Target, the archaeal sulfurtransferase complex subunit TusB: MSTLFVIGRPLETETVLATMEGLVAKGEEVHVIFVQGGVVNAADEKLMRRMSFASSLSCLDADAEVIDGVKRVDYLGWVRLIEECEKMVSWT

Starting design, a 69-residue minibinder: SKNFTFYHQPPSGLKIVKLELDLENGEVTGEVEIEPDATPEEAEEAREYAQEEYELYKGLFEAVKKLRQ

The site lay near the C terminus of TusB. Binder helix residues Leu56, Tyr57, Leu60, Val64 and Arg68 covered a largely hydrophobic surface formed by target Tyr75, Leu76, Trp78 and Val79. Binder Glu53 hydrogen-bonded to target Ser90 and Thr92, and Tyr57 also bonded to that serine. From the binder's loops, Leu23 rested against target Ile82 and Glu83, and Gln9 against target Trp91. All structures and outcomes here came from computational prediction, and none was measured experimentally.

## Design 1: F6K

F6K ranked lower than the starting design, which remained the current lead. Phe6, on the binder's first strand, had only grazed target Met88 and Ser90, yet the lysine variant could not be placed reliably. A charge may be poorly tolerated beside the nonpolar methionine.

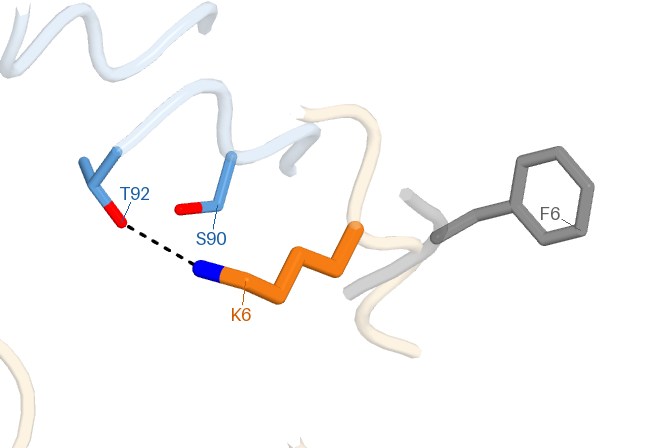
F6K, with the old side chain in gray, the new one in orange, and target Ser90 and Thr92 in blue. Throughout, dashed lines are the polar contacts of just the one model drawn; the text counts only contacts that most of the models share.

## Design 2: F6S, Y7H, L23Y, L56M

Together, F6S, Y7H, L23Y and L56M were predicted to be harmful. They altered two lightly engaged strand residues, along with binder Leu23, beside target Ile82 and Glu83, and binder Leu56, against target Trp78 and Thr92. No dependable complex emerged, and no single substitution could be blamed.

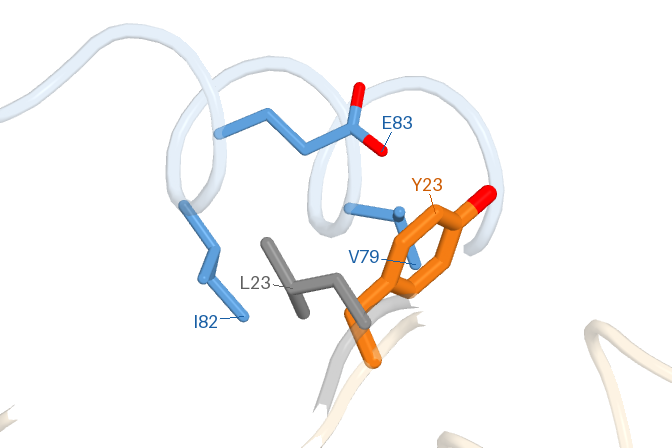
L23Y beside target Val79, Ile82 and Glu83.

## Design 3: F4K

F4K left the ranking about the same and was not retained. Binder Phe4 had brushed target Met88, whereas the lysine hydrogen-bonded to the backbone of target Ile82, Glu83 and Cys85. The binder also shifted and lost its Gln9 contact with target Trp91, possibly offsetting the new bonds.

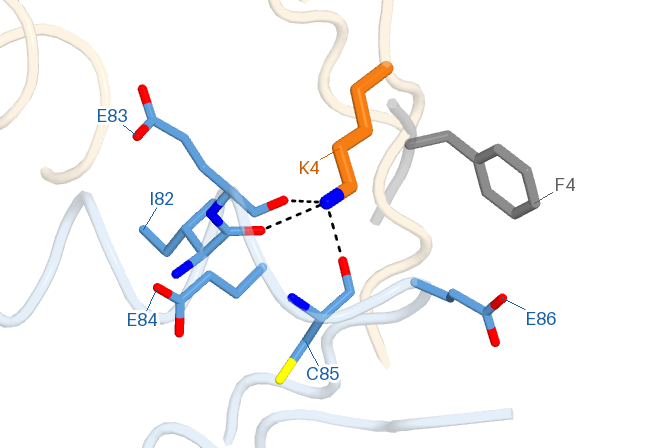
F4K near target Ile82, Glu83 and Cys85, with the old binder laid onto the new pose.

## Design 4: E53Q

E53Q was predicted to be harmless, but did not displace the current lead. Glutamine preserved this helix position's hydrogen bonds to target Ser90 and Thr92, suggesting that they did not require a negative charge. Binder Tyr57 lost its contacts with target Ser90 at no evident net cost.

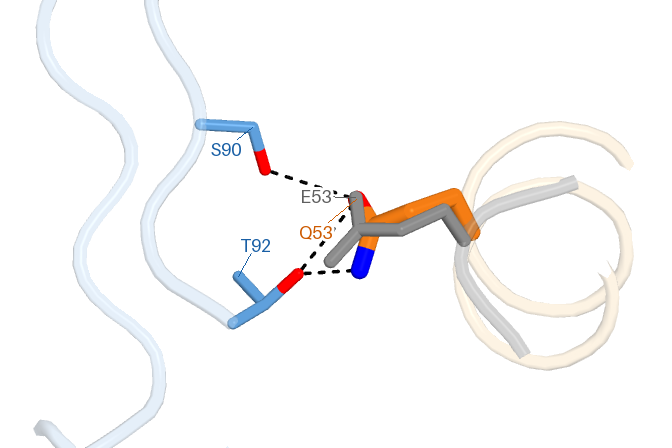
E53Q with target Ser90 and Thr92.

## Design 5: F4K, Q9M

Pairing F4K with Q9M made no appreciable difference to the modelled interaction, and the pair was set aside. Binder Lys4 only skimmed target Glu86 this time, while binder Met9 made a glancing contact with target Trp91, where glutamine had packed.

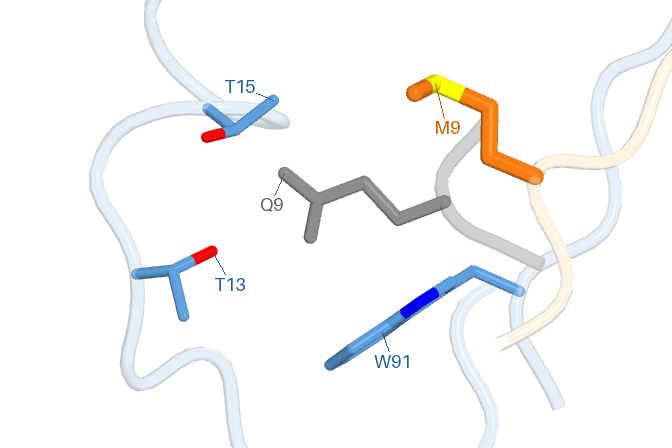
Q9M near target Thr13, Thr15 and Trp91.

## Design 6: N3D, F4M

The design carrying N3D and F4M ranked level with the current lead and was not adopted. Binder Met4 lay against target Met88 more fully than phenylalanine had, and binder Asp3 came just within reach of the same residue. Meanwhile, binder Tyr57 stopped packing against target Ser90, so small gains and losses may have balanced.

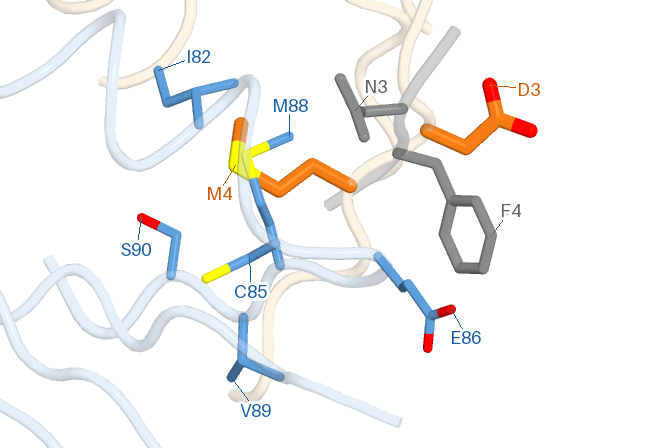
F4M and N3D near target Ile82, Met88 and Val89.

## Design 7: L21N

L21N was expected to hurt. Leu21, on the binder's second strand, had made only marginal contact with target Ile82 and Met88, but the asparagine variant had no convincing bound arrangement. A polar amide may have suited neither this hydrophobic patch nor the binder's own packing.

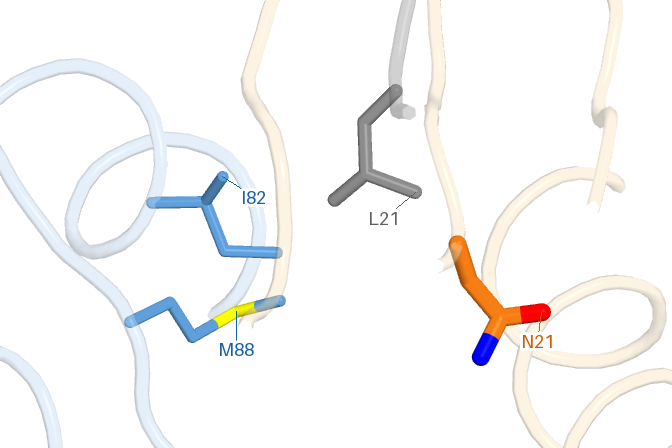
L21N near target Ile82 and Met88, with the variant laid onto the earlier design's pose.

## Design 8: F4K, A63E

With F4K and A63E, the modelled interaction got stronger, and this design became the current lead. Binder Lys4 lay against target Ile82 and Glu83 and bonded to the backbone of target Glu83 and Cys85. Carbonyls exposed at a helix end are natural partners for lysine. On the binder helix, Glu63 packed against target Tyr75, which the shorter alanine had scarcely reached.

The pose shifted, and binder Pro11 replaced Gln9 against target Trp91. Because F4K alone had been neutral, the gain probably came from A63E or from the combination.

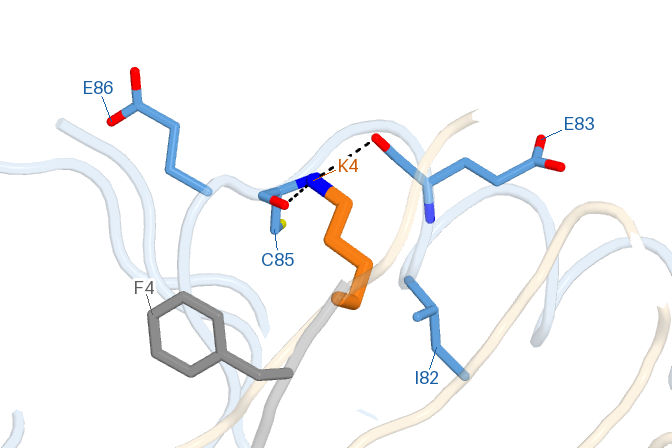
F4K with target Ile82, Glu83, Cys85 and Glu86, with the old binder laid onto the new pose.

## Design 9: K4W

K4W ranked about the same as the current lead, so lysine stayed. Tryptophan exchanged the bonds to the target backbone for nonpolar contact with target Ile82 and Met88. In the shifted pose, binder Lys2 took over the bond to target Cys85, while other contacts came and went. Position 4 apparently accommodated quite different chemistries.

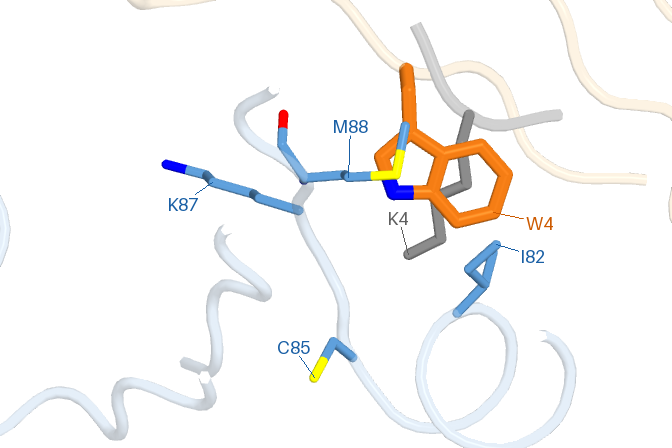
K4W near target Ile82, Cys85 and Met88, with the old binder laid onto the new pose.

## Design 10: K4S, Y57H

K4S with Y57H ranked far lower, and no reliable complex was predicted. Serine was probably too short for the bonds that binder Lys4 had made. Histidine might not reproduce the dual role of binder Tyr57, which had nestled against target Trp78 and Met88 while bonding to target Ser90. The earlier tolerance at position 4 made Y57H the likelier cause, although it was not isolated.

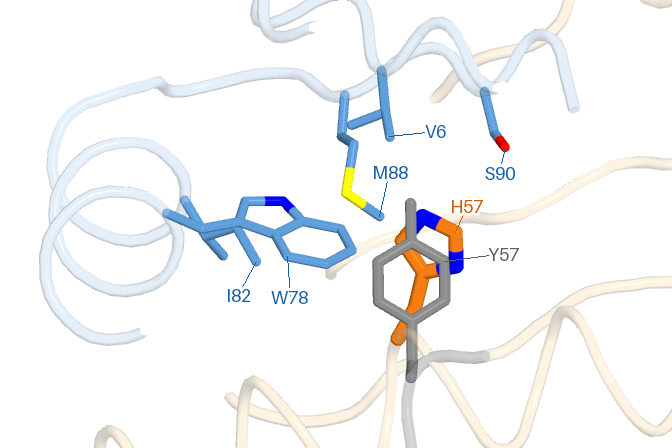
Y57H among target Trp78, Ile82, Met88 and Ser90.

## Design 11: L21Q, L60I, L67F, R68M

The set L21Q, L60I, L67F and R68M was predicted to be very harmful, leaving the binder's placement uncertain. Binder Leu21 had contacted target Ile82, binder Leu60 had sat among target Tyr75, Trp78 and Val79, and binder Leu67 and Arg68 had covered target Leu76. Added polarity at position 21 echoed L21N, but the reshaped helix face could also have contributed.

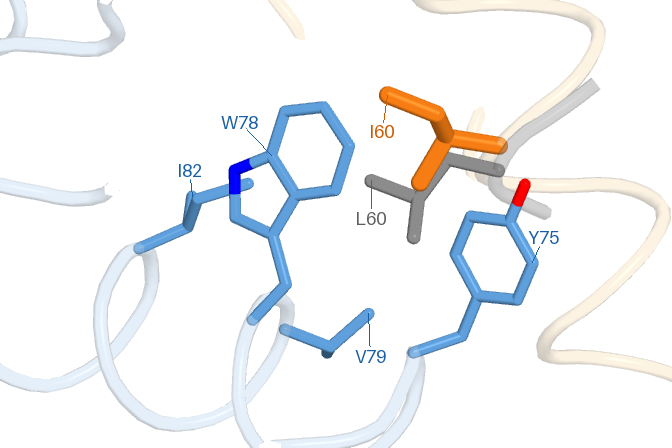
L60I with target Tyr75, Trp78, Val79 and Ile82.

## Design 12: G59K

G59K was predicted to be helpful and was carried forward. The binder's glycine had made no consistent target contact, and lysine only brushed target Tyr75. Elsewhere, binder His8 gained contact with target Thr92, while binder Pro11 left target Trp91. These changes offered little explanation, though replacing a flexible glycine may have steadied the binder helix.

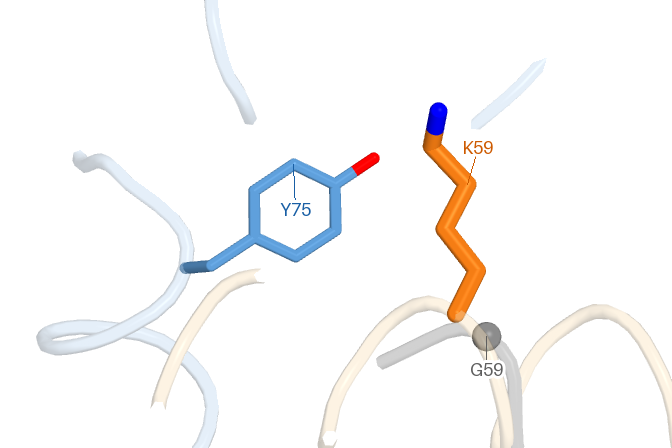
G59K beside target Tyr75.

## Design 13: H8S, Y57T

The modelled interaction got weaker with H8S and Y57T. Binder His8 had bonded to the backbone of target Ser90 and lain against target Trp91 and Thr92, whereas its replacement hardly reached Ser90. Binder Thr57 kept none of tyrosine's contacts with target Trp78, Met88 and Ser90. Both new side chains seemed too short, though their effects could not be separated.

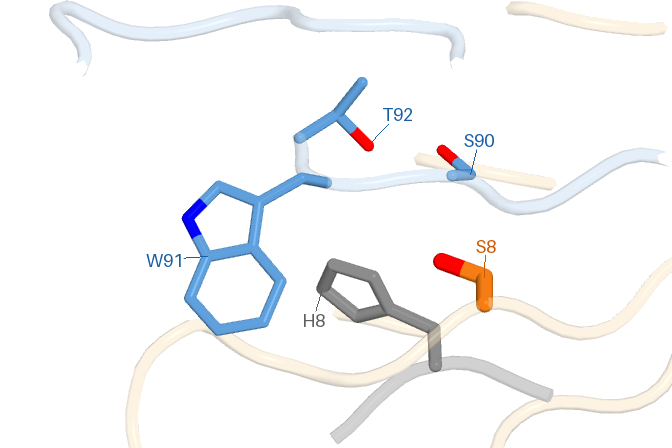
H8S with target Ser90, Trp91 and Thr92.

## Design 14: L56N, V64I

L56N and V64I together were expected to hurt severely, and gave no trustworthy pose. Binder Leu56 had fitted against target Gln36, Trp78 and Thr92, and binder Val64 against target Tyr75, Leu76 and Val79. Asparagine may have removed hydrophobic cover from the tryptophan, isoleucine may have crowded its neighbours, or both.

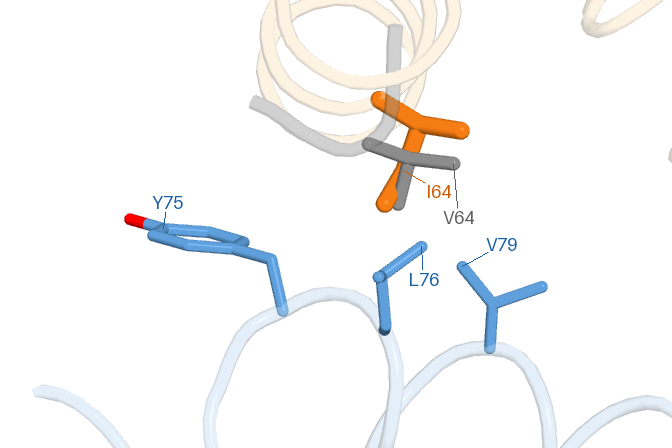
V64I near target Tyr75, Leu76 and Val79.

## Design 15: F6V, Q9M

F6V with Q9M ranked higher, and both entered the current lead. Binder Val6 kept phenylalanine's contact with target Met88 but not with Ser90. Where binder Gln9 had merely grazed target Trp91, methionine settled among target Thr15, Val16, Thr19, Val89 and Trp91. Backbone hydrogen bonds formed from binder Met9 to target Ser90 and from binder Tyr7 to target Met88, as in strand pairing, while binder His8 lost several contacts.

Q9M had brought no gain in design 5, so this fit may have depended on the smaller residue at position 6 or on the substitutions adopted since.

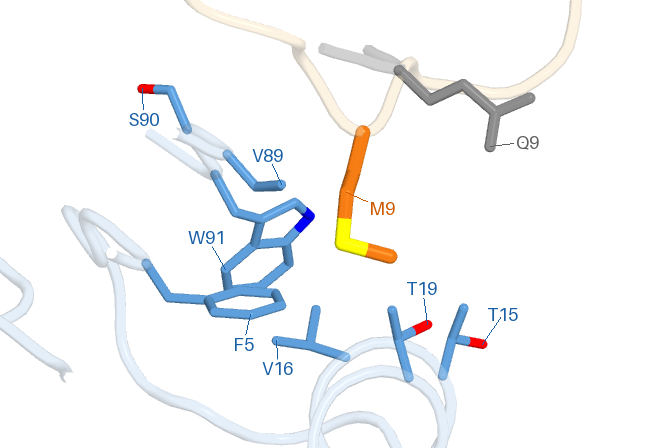
Q9M among target Thr15, Val16, Thr19, Val89 and Trp91, with the old binder laid onto the new pose.

## Design 16: L14I, K15P, K18P, E44A

L14I, K15P, K18P and E44A jointly strengthened the modelled interaction, and all were kept. None of these binder positions contacted the target consistently before or after, so direct contacts did not explain the gain. The prolines may have stiffened the loop. Elsewhere, binder Pro11 now met target Arg9, and binder Tyr57 regained its packing against target Ser90.

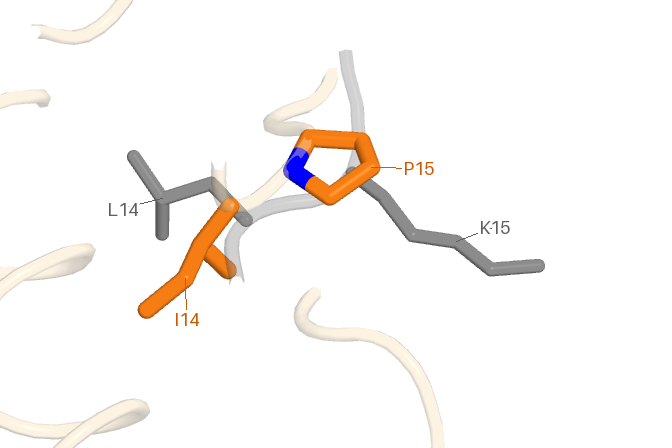
L14I and K15P, with no target residue close enough to be drawn.

## Design 17: Y7L, L60I

Y7L with L60I ranked below the current lead. Binder Leu7 kept the backbone bonds to target Met88 and Ser90 and added contact with target Val89, while binder Ile60 still met target Tyr75 and Trp78. Binder Tyr49 lost its bond to the backbone of target Thr92, but the contacts did not clearly account for the decline.

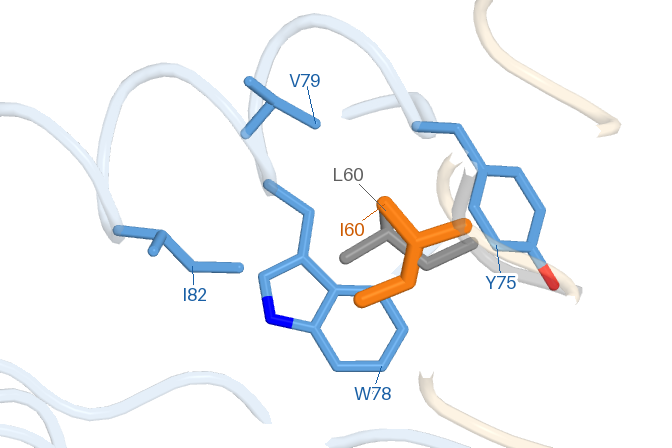
L60I beside target Tyr75, Trp78, Val79 and Ile82.

## Final design and target preferences

Design 16 was the best overall and ranked far above the start. It carried F4K, F6V, Q9M, L14I, K15P, K18P, E44A, G59K and A63E, and its interface was predicted with confidence.

Final sequence: SKNKTVYHMPPSGIPIVPLELDLENGEVTGEVEIEPDATPEEAAEAREYAQEEYELYKKLFEEVKKLRQ

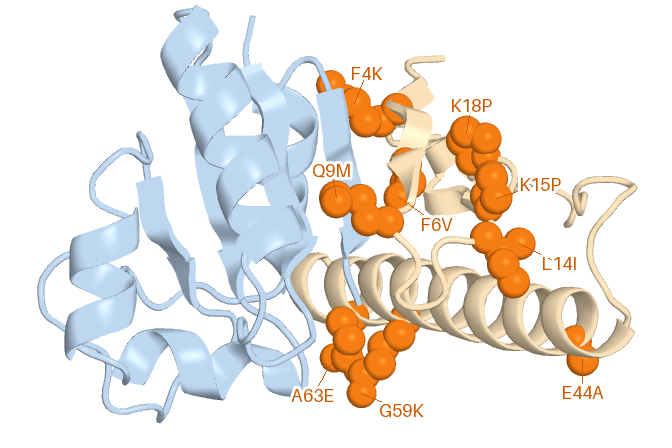
The final complex, with the target in pale blue, the binder in pale orange and side chains that differ from the start as orange spheres.

The predictions favored a binder helix presenting hydrophobic Leu56, Leu60, Val64 and Leu67 to target Tyr75, Leu76, Trp78 and Val79, with the longer binder side chains Glu63 and Arg68 alongside. Binder Tyr57 supplied both a ring for target Trp78 and Met88 and a hydrogen bond to Ser90. Position 53 accepted glutamate or glutamine as a polar partner for target Ser90 and Thr92, and lysine was preferred to glycine at position 59.

Beside the helix, they favored backbone pairing of binder residues 7 and 9 with target Met88 and Ser90, combining a compact Val6 with a Met9 that reached target Val16, Val89 and Trp91. Binder Leu21 and Leu23 covered target Ile82, and Lys4, at a tolerant binder position, bonded to the end of the target helix.

The predictions disfavored lysine at binder position 6 and asparagine at 21. Designs that shortened Tyr57, made Leu56 polar or placed isoleucine at 60 also ranked lower, although those substitutions were only examined alongside others.